Researcher: How does a small helical protein grip a surface where positively charged arginines and lysines sit among aromatic rings? Our target is a TNase-like domain-containing protein from Gammaproteobacteria.

Its sequence is: MTKHALLALCLFPVGLSSTVQASDPDSVVVDRVVSVYDGDTFRIDIEGWHNSVGKNIPVRVRGIDTPEIRGKCSEEKSHAKLAKEMTENRLYSAKVIRLHNIERGKYFRLIADVHMDGRSLADILLEHNLARAYNGKIKLDWCASPDGEKAIPNY

The 93-residue minibinder starts as: QSEAEQARQAHIRQAQRIINGELTPEQQMHRLDALIAMDDIADEFDEAELAIIERALQAMLRSPDFSESIKLQLRDLIADIRRGRRRKRRAAQ

Co-folded model of the target and the binder:
């Protein structure tokens, strides 16, 4: 009988606000790193997903661009090797790899915030000047200026 | 030749090697990874080069060595390349 009075109180907008503000923990644990292509692109398995979409999935790290392995100049190629090695080392040594804010990109790849043991891969690469901020519009040229000068202006 | 042009030509050489059956499945997968890492593959190559790349991806699609997950990725990439080729052919008319 007392529960009917509580139901009347539950009709207030506060309850609706709670459901709207539910966090978006679309995060998923990576079960295996299959391979690393470069600093911002690698392949994974997620065991809880259907095999047609959960195996050997390409992942793109959101918000950054790393130098291309087949870059336009020797400087770009050198930085690309370092970025790839950093990504390999951090992914393969992590106890837990988690993808946040997953978005599907072209070619069935995932675009995600990638965290290793709570640390952002994007942040690590940016801090080491092995990536630059990128929102999908204009890529900065890794060959356009001396390393120290171009690497510094945008921290 | 510039390093950028050499890198572009290397992509085409590797695509031709897939067509000719000269690459292992593992080497073919590395080739696929290189292509999907590009932001816009149609902007990087001319129509004739895209035709060669498409032929290589079609050969991979027919191969029994690749899972359905990989074949889904190949189909989507091929579709994107075909759209790019059509745009370039129309622009040339």
């Amino acid at each position: 009988m007392t529960k009917h009075a509580l139901l009347a109180l539950c009709l207030f907008p506060v309850g609706l606000s709670s459901t709207v503000q539910a966090s978006d923990p679309d995060s998923v644990v990576v079960d295996r790193v299959v391979s690393v292509y470069d600093g911002d692109t690698f392949r994974i398995d997620i065991e809880g997903w259907h095999n047609s979409v959960g195996k050997n999935i390409p992942v793109r790290v959101r918000g950054i661009d790393t130098p291309e392995i087949r870059g336009k100049c020797s400087e770009e190629k050198s930085h690309a090797k370092l970025a790839k090695e950093m990504t390999e080392n951090r992914l393969y040594s992590a106890k837990v790899i988690r993808l946040h804010n997953i978005e599907r990109g072209k070619y069935f790849r995932l675009i995600a915030d990638v965290h290793m043991d709570g640390r952002s891969l994007a942040d690590i690469l940016l801090e080491h000047n092995l990536a630059r901020a990128y929102n999908g519009k204009i890529k900065l040229d890794w060959c356009a200026s001396p390393d120290g000068e171009k690497a510094i202006p945008n921290y | 030749q510039s390093e950028a042009e050499q890198a572009r030509q290397a992509h085409i050489r590797q695509a031709q090697r897939i067509i000719n059956g000269e690459l292992t499945p593992e080497q073919q997968m590395h080739r696929l990874d290189a292509l999907i890492a590009m932001d816009d593959i149609a902007d990087e190559f001319d129509e004739a080069e895209l035709a060669i790349i498409e032929r290589a991806l079609q050969a991979m699609l027919r191969s029994p060595d690749f899972s359905e997950s990989i074949k889904l990725q190949l189909r989507d990439l091929i579709a994107d390349i075909r759209r790019g080729r059509r745009r370039k052919r129309r622009a040339a008319q």

Modeller: Every structure and outcome here is computed, with no binding measurements involved. Each step mutates the binder's parent sequence, meaning the best so far, and is compared with it.

Researcher: Do Ala4→Trp, Met29→Tyr and Asp76→Val together favour or disfavour binding?

Modeller: They strongly disfavour predicted binding. In the parent, Ala4 touches target Lys72, Met29 lies against target Arg43, and Asp76 hydrogen-bonds to the backbone of target Tyr107. The variant cannot be placed reliably, so no single mutation can be blamed.

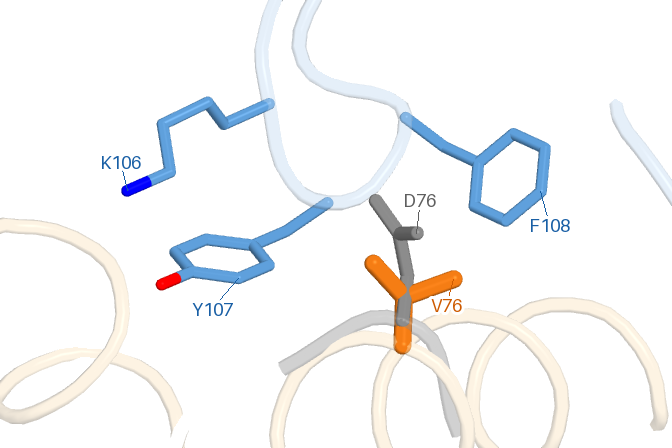
Asp76→Val beside target Lys106, Tyr107 and Phe108, with the old side chain gray, the new one orange and target residues blue. These views use one predicted model apiece and draw its polar contacts as dashes; the text follows the consensus of the predictions, so the two can differ.

Researcher: Rate Ser67→Gly as positive, negative or null for affinity.

Modeller: Positive, by prediction, and it enters the parent sequence. Neither residue at this loop position keeps a contact with the target, so contacts don't explain the gain. Glycine may ease the turn into helix 4.

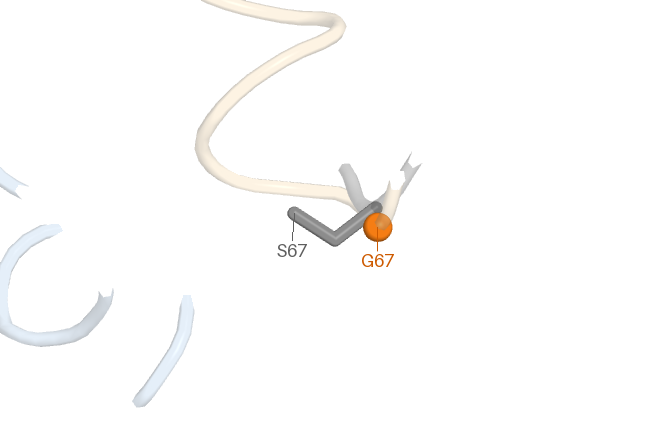
Ser67→Gly, with no target residue near enough to draw.

Researcher: Do Asp33→Glu, Ser69→Arg and Gln73→Glu cost us anything?

Modeller: Yes, much predicted binding is lost. Both new glutamates form salt bridges with target Arg43, but position 73 gives up its hydrogen bond to the target backbone at Asn56. Position 69 switches its backbone partner from target Lys55 to Val53 and Phe108, and binder Met29, Ile70 and Leu72 lose contacts. Charge pairing apparently cannot make up for the disturbed fit.

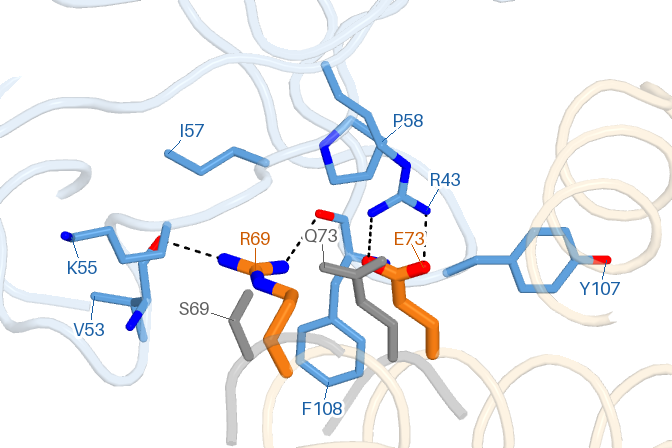
Ser69→Arg and Gln73→Glu with target Arg43, Val53, Lys55, Pro58 and Phe108.

Researcher: Are His30→Tyr, Ile41→Pro and Leu77→Met likely to hurt the interaction?

Modeller: No, they are predicted to help, and all three are kept. Tyr30 and Met77 rest on target Tyr37 and Tyr107 respectively, as their predecessors did, while Pro41 gives the loop a new contact with that same Tyr107. Nearby, binder Asp40 gains a salt bridge to target Lys106, and binder Ala37 and Asp39 settle against target Thr41 and Tyr134. Proline may shape the loop favourably, though its contribution isn't isolated.

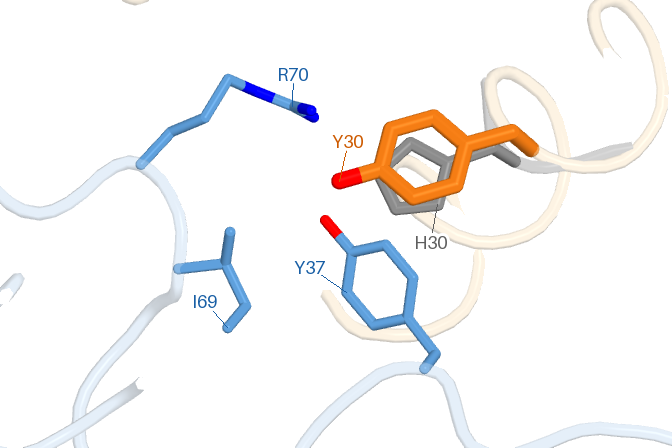
His30→Tyr with target Tyr37, Ile69 and Arg70.

Researcher: Do His11→Asn, Leu72→Pro and Met77→Trp favour or disfavour binding?

Modeller: They heavily disfavour it in the prediction, and no dependable complex emerges. In the parent, His11 hydrogen-bonds to target Arg70, Leu72 sits against target Ser52 and Phe108, and Met77 meets target Tyr107. Proline could disrupt helix 4, but either other mutation may contribute.

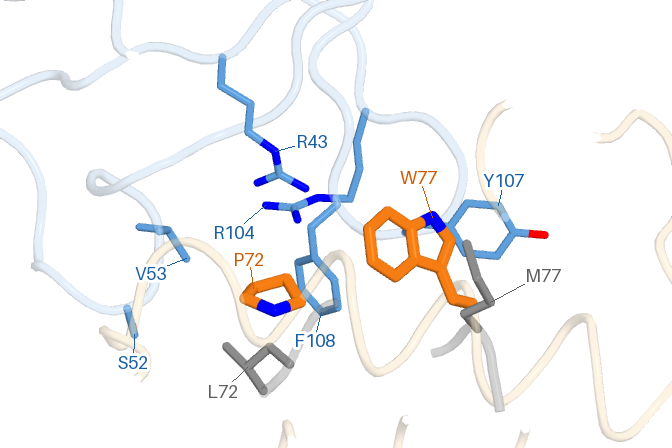
Met77→Trp and Leu72→Pro overlaid on the parent's pose, near target Ser52, Tyr107 and Phe108.

Researcher: How would you rate Met29→Tyr alone for affinity?

Modeller: Strongly negative, as modelled. This helix 2 position still lies against target Arg43 and adds hydrogen bonds to it and to target Asn56. However, binder His11, Asp39 and Ser69 lose contacts, suggesting that accommodating the ring shifts the wider interface.

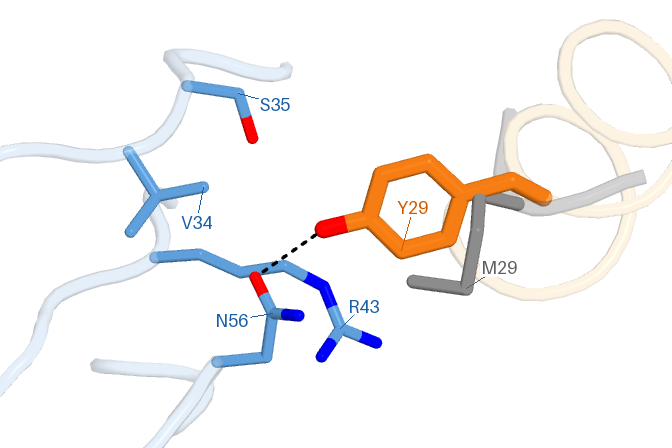
Met29→Tyr with target Val34, Ser35, Arg43 and Asn56.

Researcher: Is there a cost to Ala4→Gly, Asp33→Asn and Asp39→Pro?

Modeller: Yes, a large loss of predicted binding. Gly4 hardly reaches target Lys72, Asn33 replaces the salt bridge to target Arg43 with a hydrogen bond, and Pro39 loses the hydrogen bond to target Tyr134. Any of these could matter.

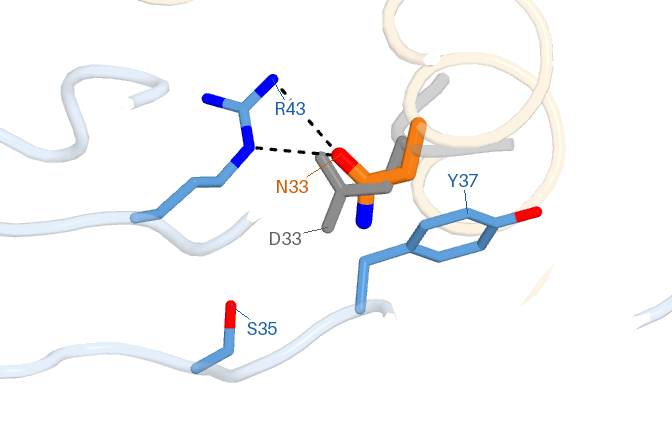
Asp33→Asn with target Ser35, Tyr37 and Arg43.

Researcher: Is Glu3→Thr likely to hurt?

Modeller: No, the predicted interaction stays about the same, and the parent keeps Glu3. That glutamate pairs with target Lys77 and bonds to the target backbone at Ser74, whereas threonine bonds to it at Lys72. Some contacts elsewhere drop away, yet this tip of helix 1 seems to tolerate the exchange.

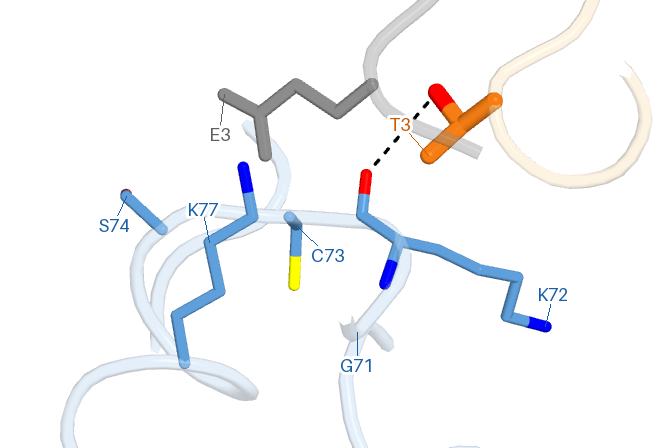
Glu3→Thr with target Lys72, Cys73, Ser74 and Lys77.

Researcher: Do Glu3→Leu, Leu72→Tyr and Asp76→Gln favour or disfavour binding?

Modeller: They sharply disfavour modelled binding. Leu3 still touches target Lys72 and Cys73 but lacks glutamate's polar bonds. Tyr72 keeps target Phe108 and loses Ser52, while Gln76 loses Phe108 and the bond to target Tyr107's backbone. The missing polar bonds are a plausible cause.

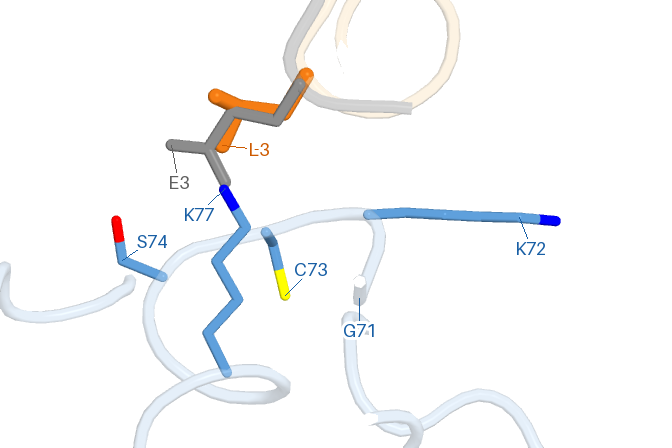
Glu3→Leu with target Lys72, Cys73, Ser74 and Lys77.

Researcher: Rate Ala34→Met, Ile70→Thr and Asp76→Glu for affinity.

Modeller: Negative, by prediction. Met34 reaches target Arg70 as well as Tyr37, and Glu76 preserves aspartate's contacts. But Thr70 only grazes target Asn56, where isoleucine sat firmly, and binder Ile36 and Ala37 leave target Pro58 and Thr41. Lost packing may outweigh the gains.

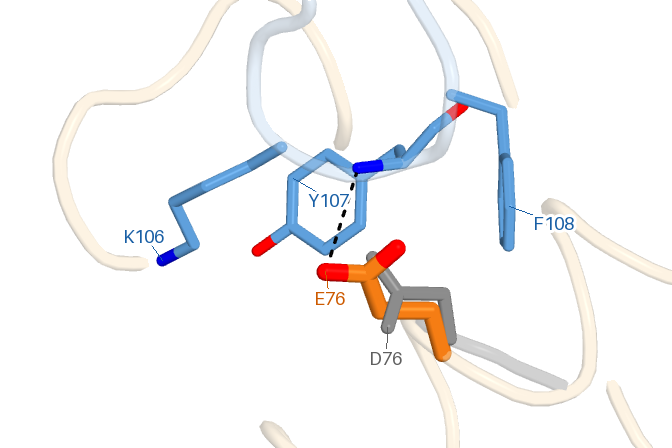
Asp76→Glu with target Lys106, Tyr107 and Phe108.

Researcher: Does Asp76→Phe alone cost anything?

Modeller: Yes, predicted binding falls steeply. Phenylalanine still lies against target Tyr107 and Phe108, but its side chain cannot hydrogen-bond to the former's backbone. Despite its aromatic neighbours, this helix 4 position seems to need a short polar group that can reach the main chain.

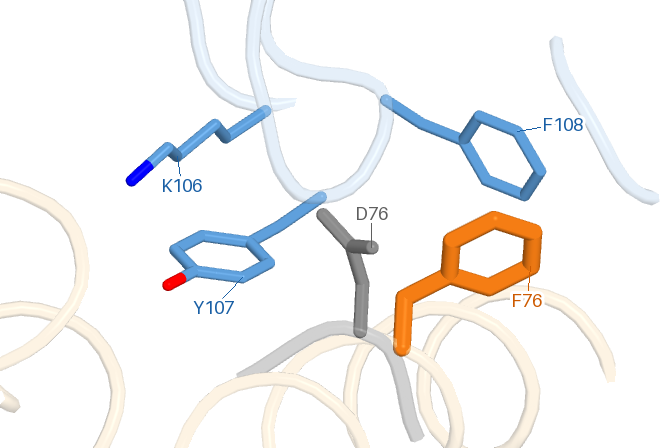
Asp76→Phe with target Lys106, Tyr107 and Phe108.

Researcher: Would Asp33→Tyr, Met77→Leu and Asp80→Glu hurt the interaction?

Modeller: Yes, they are expected to hurt it badly. Tyrosine removes the charge that pairs with target Arg43. The other mutations alter residues resting on target Tyr107, including Asp80, which also pairs with target Lys106. The variant's placement is too uncertain to say which contacts survive.

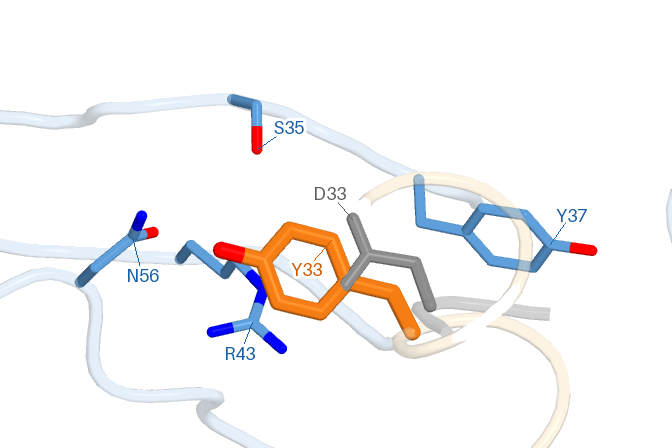
Asp33→Tyr overlaid on the parent's pose, near target Ser35, Tyr37, Arg43 and Asn56.

Researcher: Does Arg31→Glu favour or disfavour binding?

Modeller: It favours predicted binding and joins the parent sequence. Arg31 on helix 2 holds a positive charge close to target Arg70, and glutamate forms a salt bridge there instead. Turning repulsion into attraction probably explains the gain.

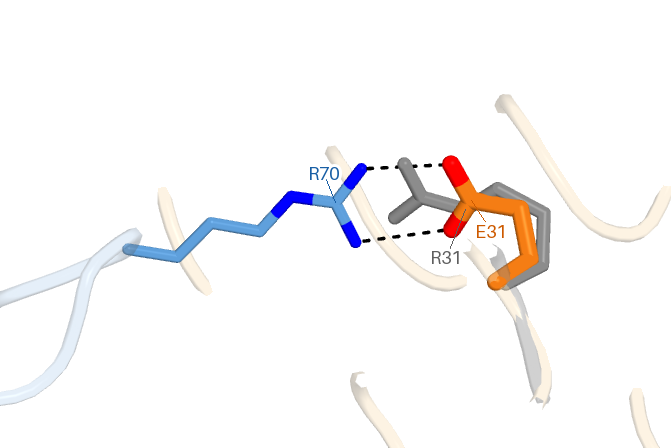
Arg31→Glu with target Arg70.

Researcher: How does Asp33→Glu rate on its own?

Modeller: Strongly negative for computed affinity. Glutamate retains both the packing against target Tyr37 and the salt bridge to target Arg43, and only binder Ser69's contact with target Ser52 disappears. The contacts hardly explain so large a drop, though the extra methylene may strain the geometry.

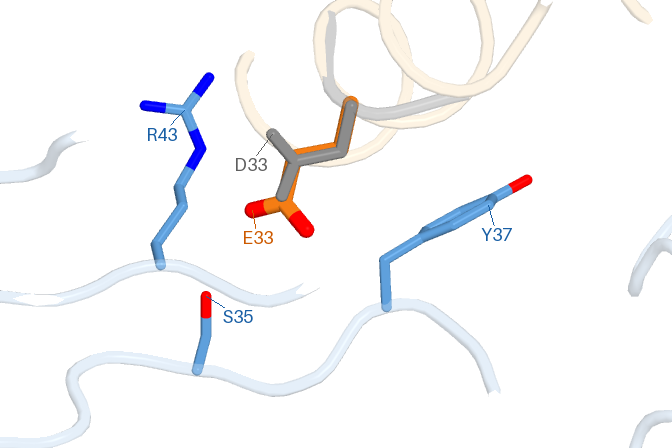
Asp33→Glu with target Ser35, Tyr37 and Arg43.

Researcher: Do Ala7→Arg, Tyr30→Arg and Glu31→Ile cost us binding?

Modeller: Yes, predicted binding is lost. Arg7 makes fuller contact with target Arg70 than alanine does, but Ile31 forfeits the salt bridge to it. Arg30 leaves target Tyr37 and ends up near target Lys84, a like charge. A more positive binder face probably suits this basic patch poorly.

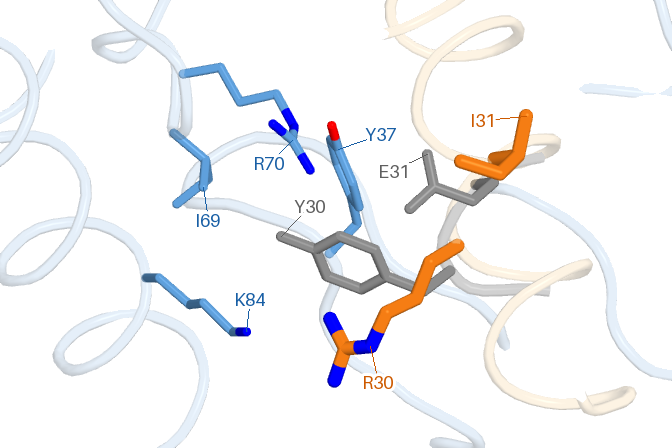
Tyr30→Arg and Glu31→Ile with target Tyr37, Ile69, Arg70 and Lys84.

Researcher: Is Ser69→Trp likely to hurt?

Modeller: Yes, it weakens the modelled interaction. Tryptophan keeps the bond to the target backbone at Lys55, adds one at Asn56, and trades target Ser52 for Val53 and Phe108. Meanwhile binder Ile36, Glu68 and Ile70 lose their packing on target Pro58, Ser52 and Asn56, so the bulk may displace its neighbours.

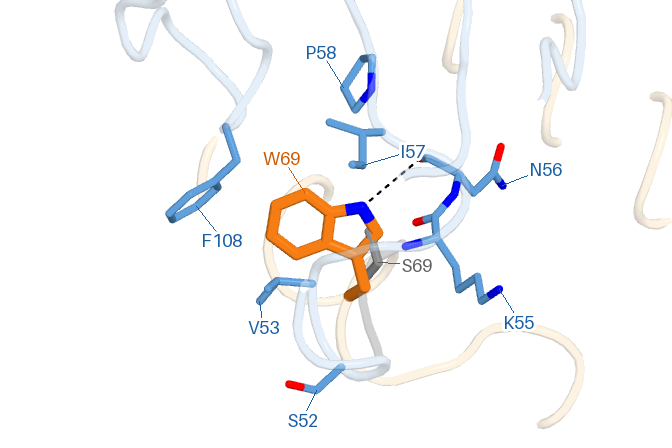
Ser69→Trp with target Ser52, Val53, Lys55, Asn56 and Phe108.

Researcher: Does Met29→Asp favour or disfavour binding?

Modeller: It disfavours predicted binding. Methionine lies against target Arg43, whereas aspartate, despite its complementary charge, makes no lasting contact. Binder Met38 also loses its backbone hydrogen bond to target Arg109. Taken with the tyrosine result, this suggests that position 29 suits a long, flexible, nonpolar side chain.

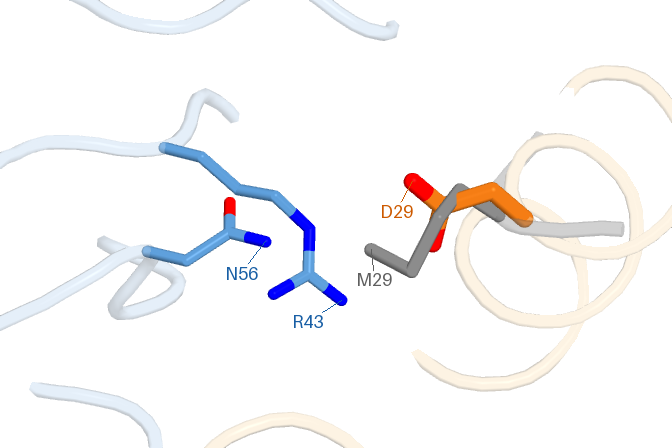
Met29→Asp with target Arg43 and Asn56.

Researcher: Which design comes out best overall?

Modeller: The one carrying Ser67→Gly, His30→Tyr, Ile41→Pro, Leu77→Met and Arg31→Glu. It is predicted to be far better than the start, with a confidently modelled interface.

Its sequence is: QSEAEQARQAHIRQAQRIINGELTPEQQMYELDALIAMDDPADEFDEAELAIIERALQAMLRSPDFGESIKLQLRDMIADIRRGRRRKRRAAQ

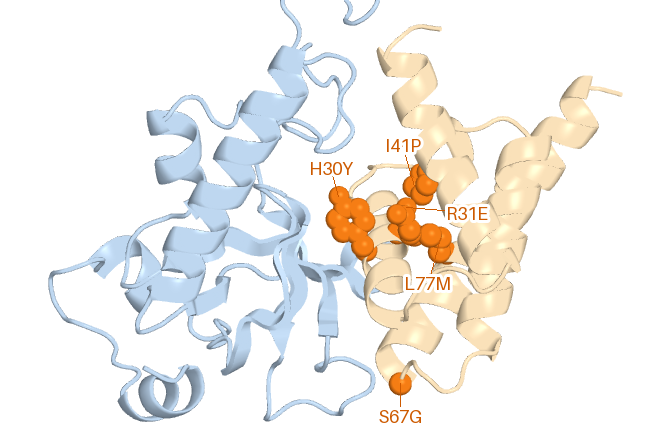
The whole final complex, with the target pale blue, the binder pale orange and side chains that differ from the start as orange spheres.

Researcher: What does this target want from a binder?

Modeller: The predictions favour acids placed precisely against its basic residues: binder Glu31, Asp33 and Asp39 facing target Arg70, Arg43 and Lys139 respectively, and binder Asp40 and Asp80 facing target Lys106. They also favour covering its tyrosines, with binder Tyr30, Ala34 and Ala37 on target Tyr37, and binder Ile36, Pro41 and Met77 on target Tyr107. In the preferred helix 4, polar Ser69, Gln73 and Asp76 bond to the target backbone, while Leu72 meets target Phe108. Flexible Met29 and Gly67 complete the favoured binder.

The predictions argue against positive charge at binder position 31, a longer acid at 33, bulky rings at 29, 69 or 76, and a short acid at 29. A new local contact is a poor guide when the rest of the interface loosens to make room for it.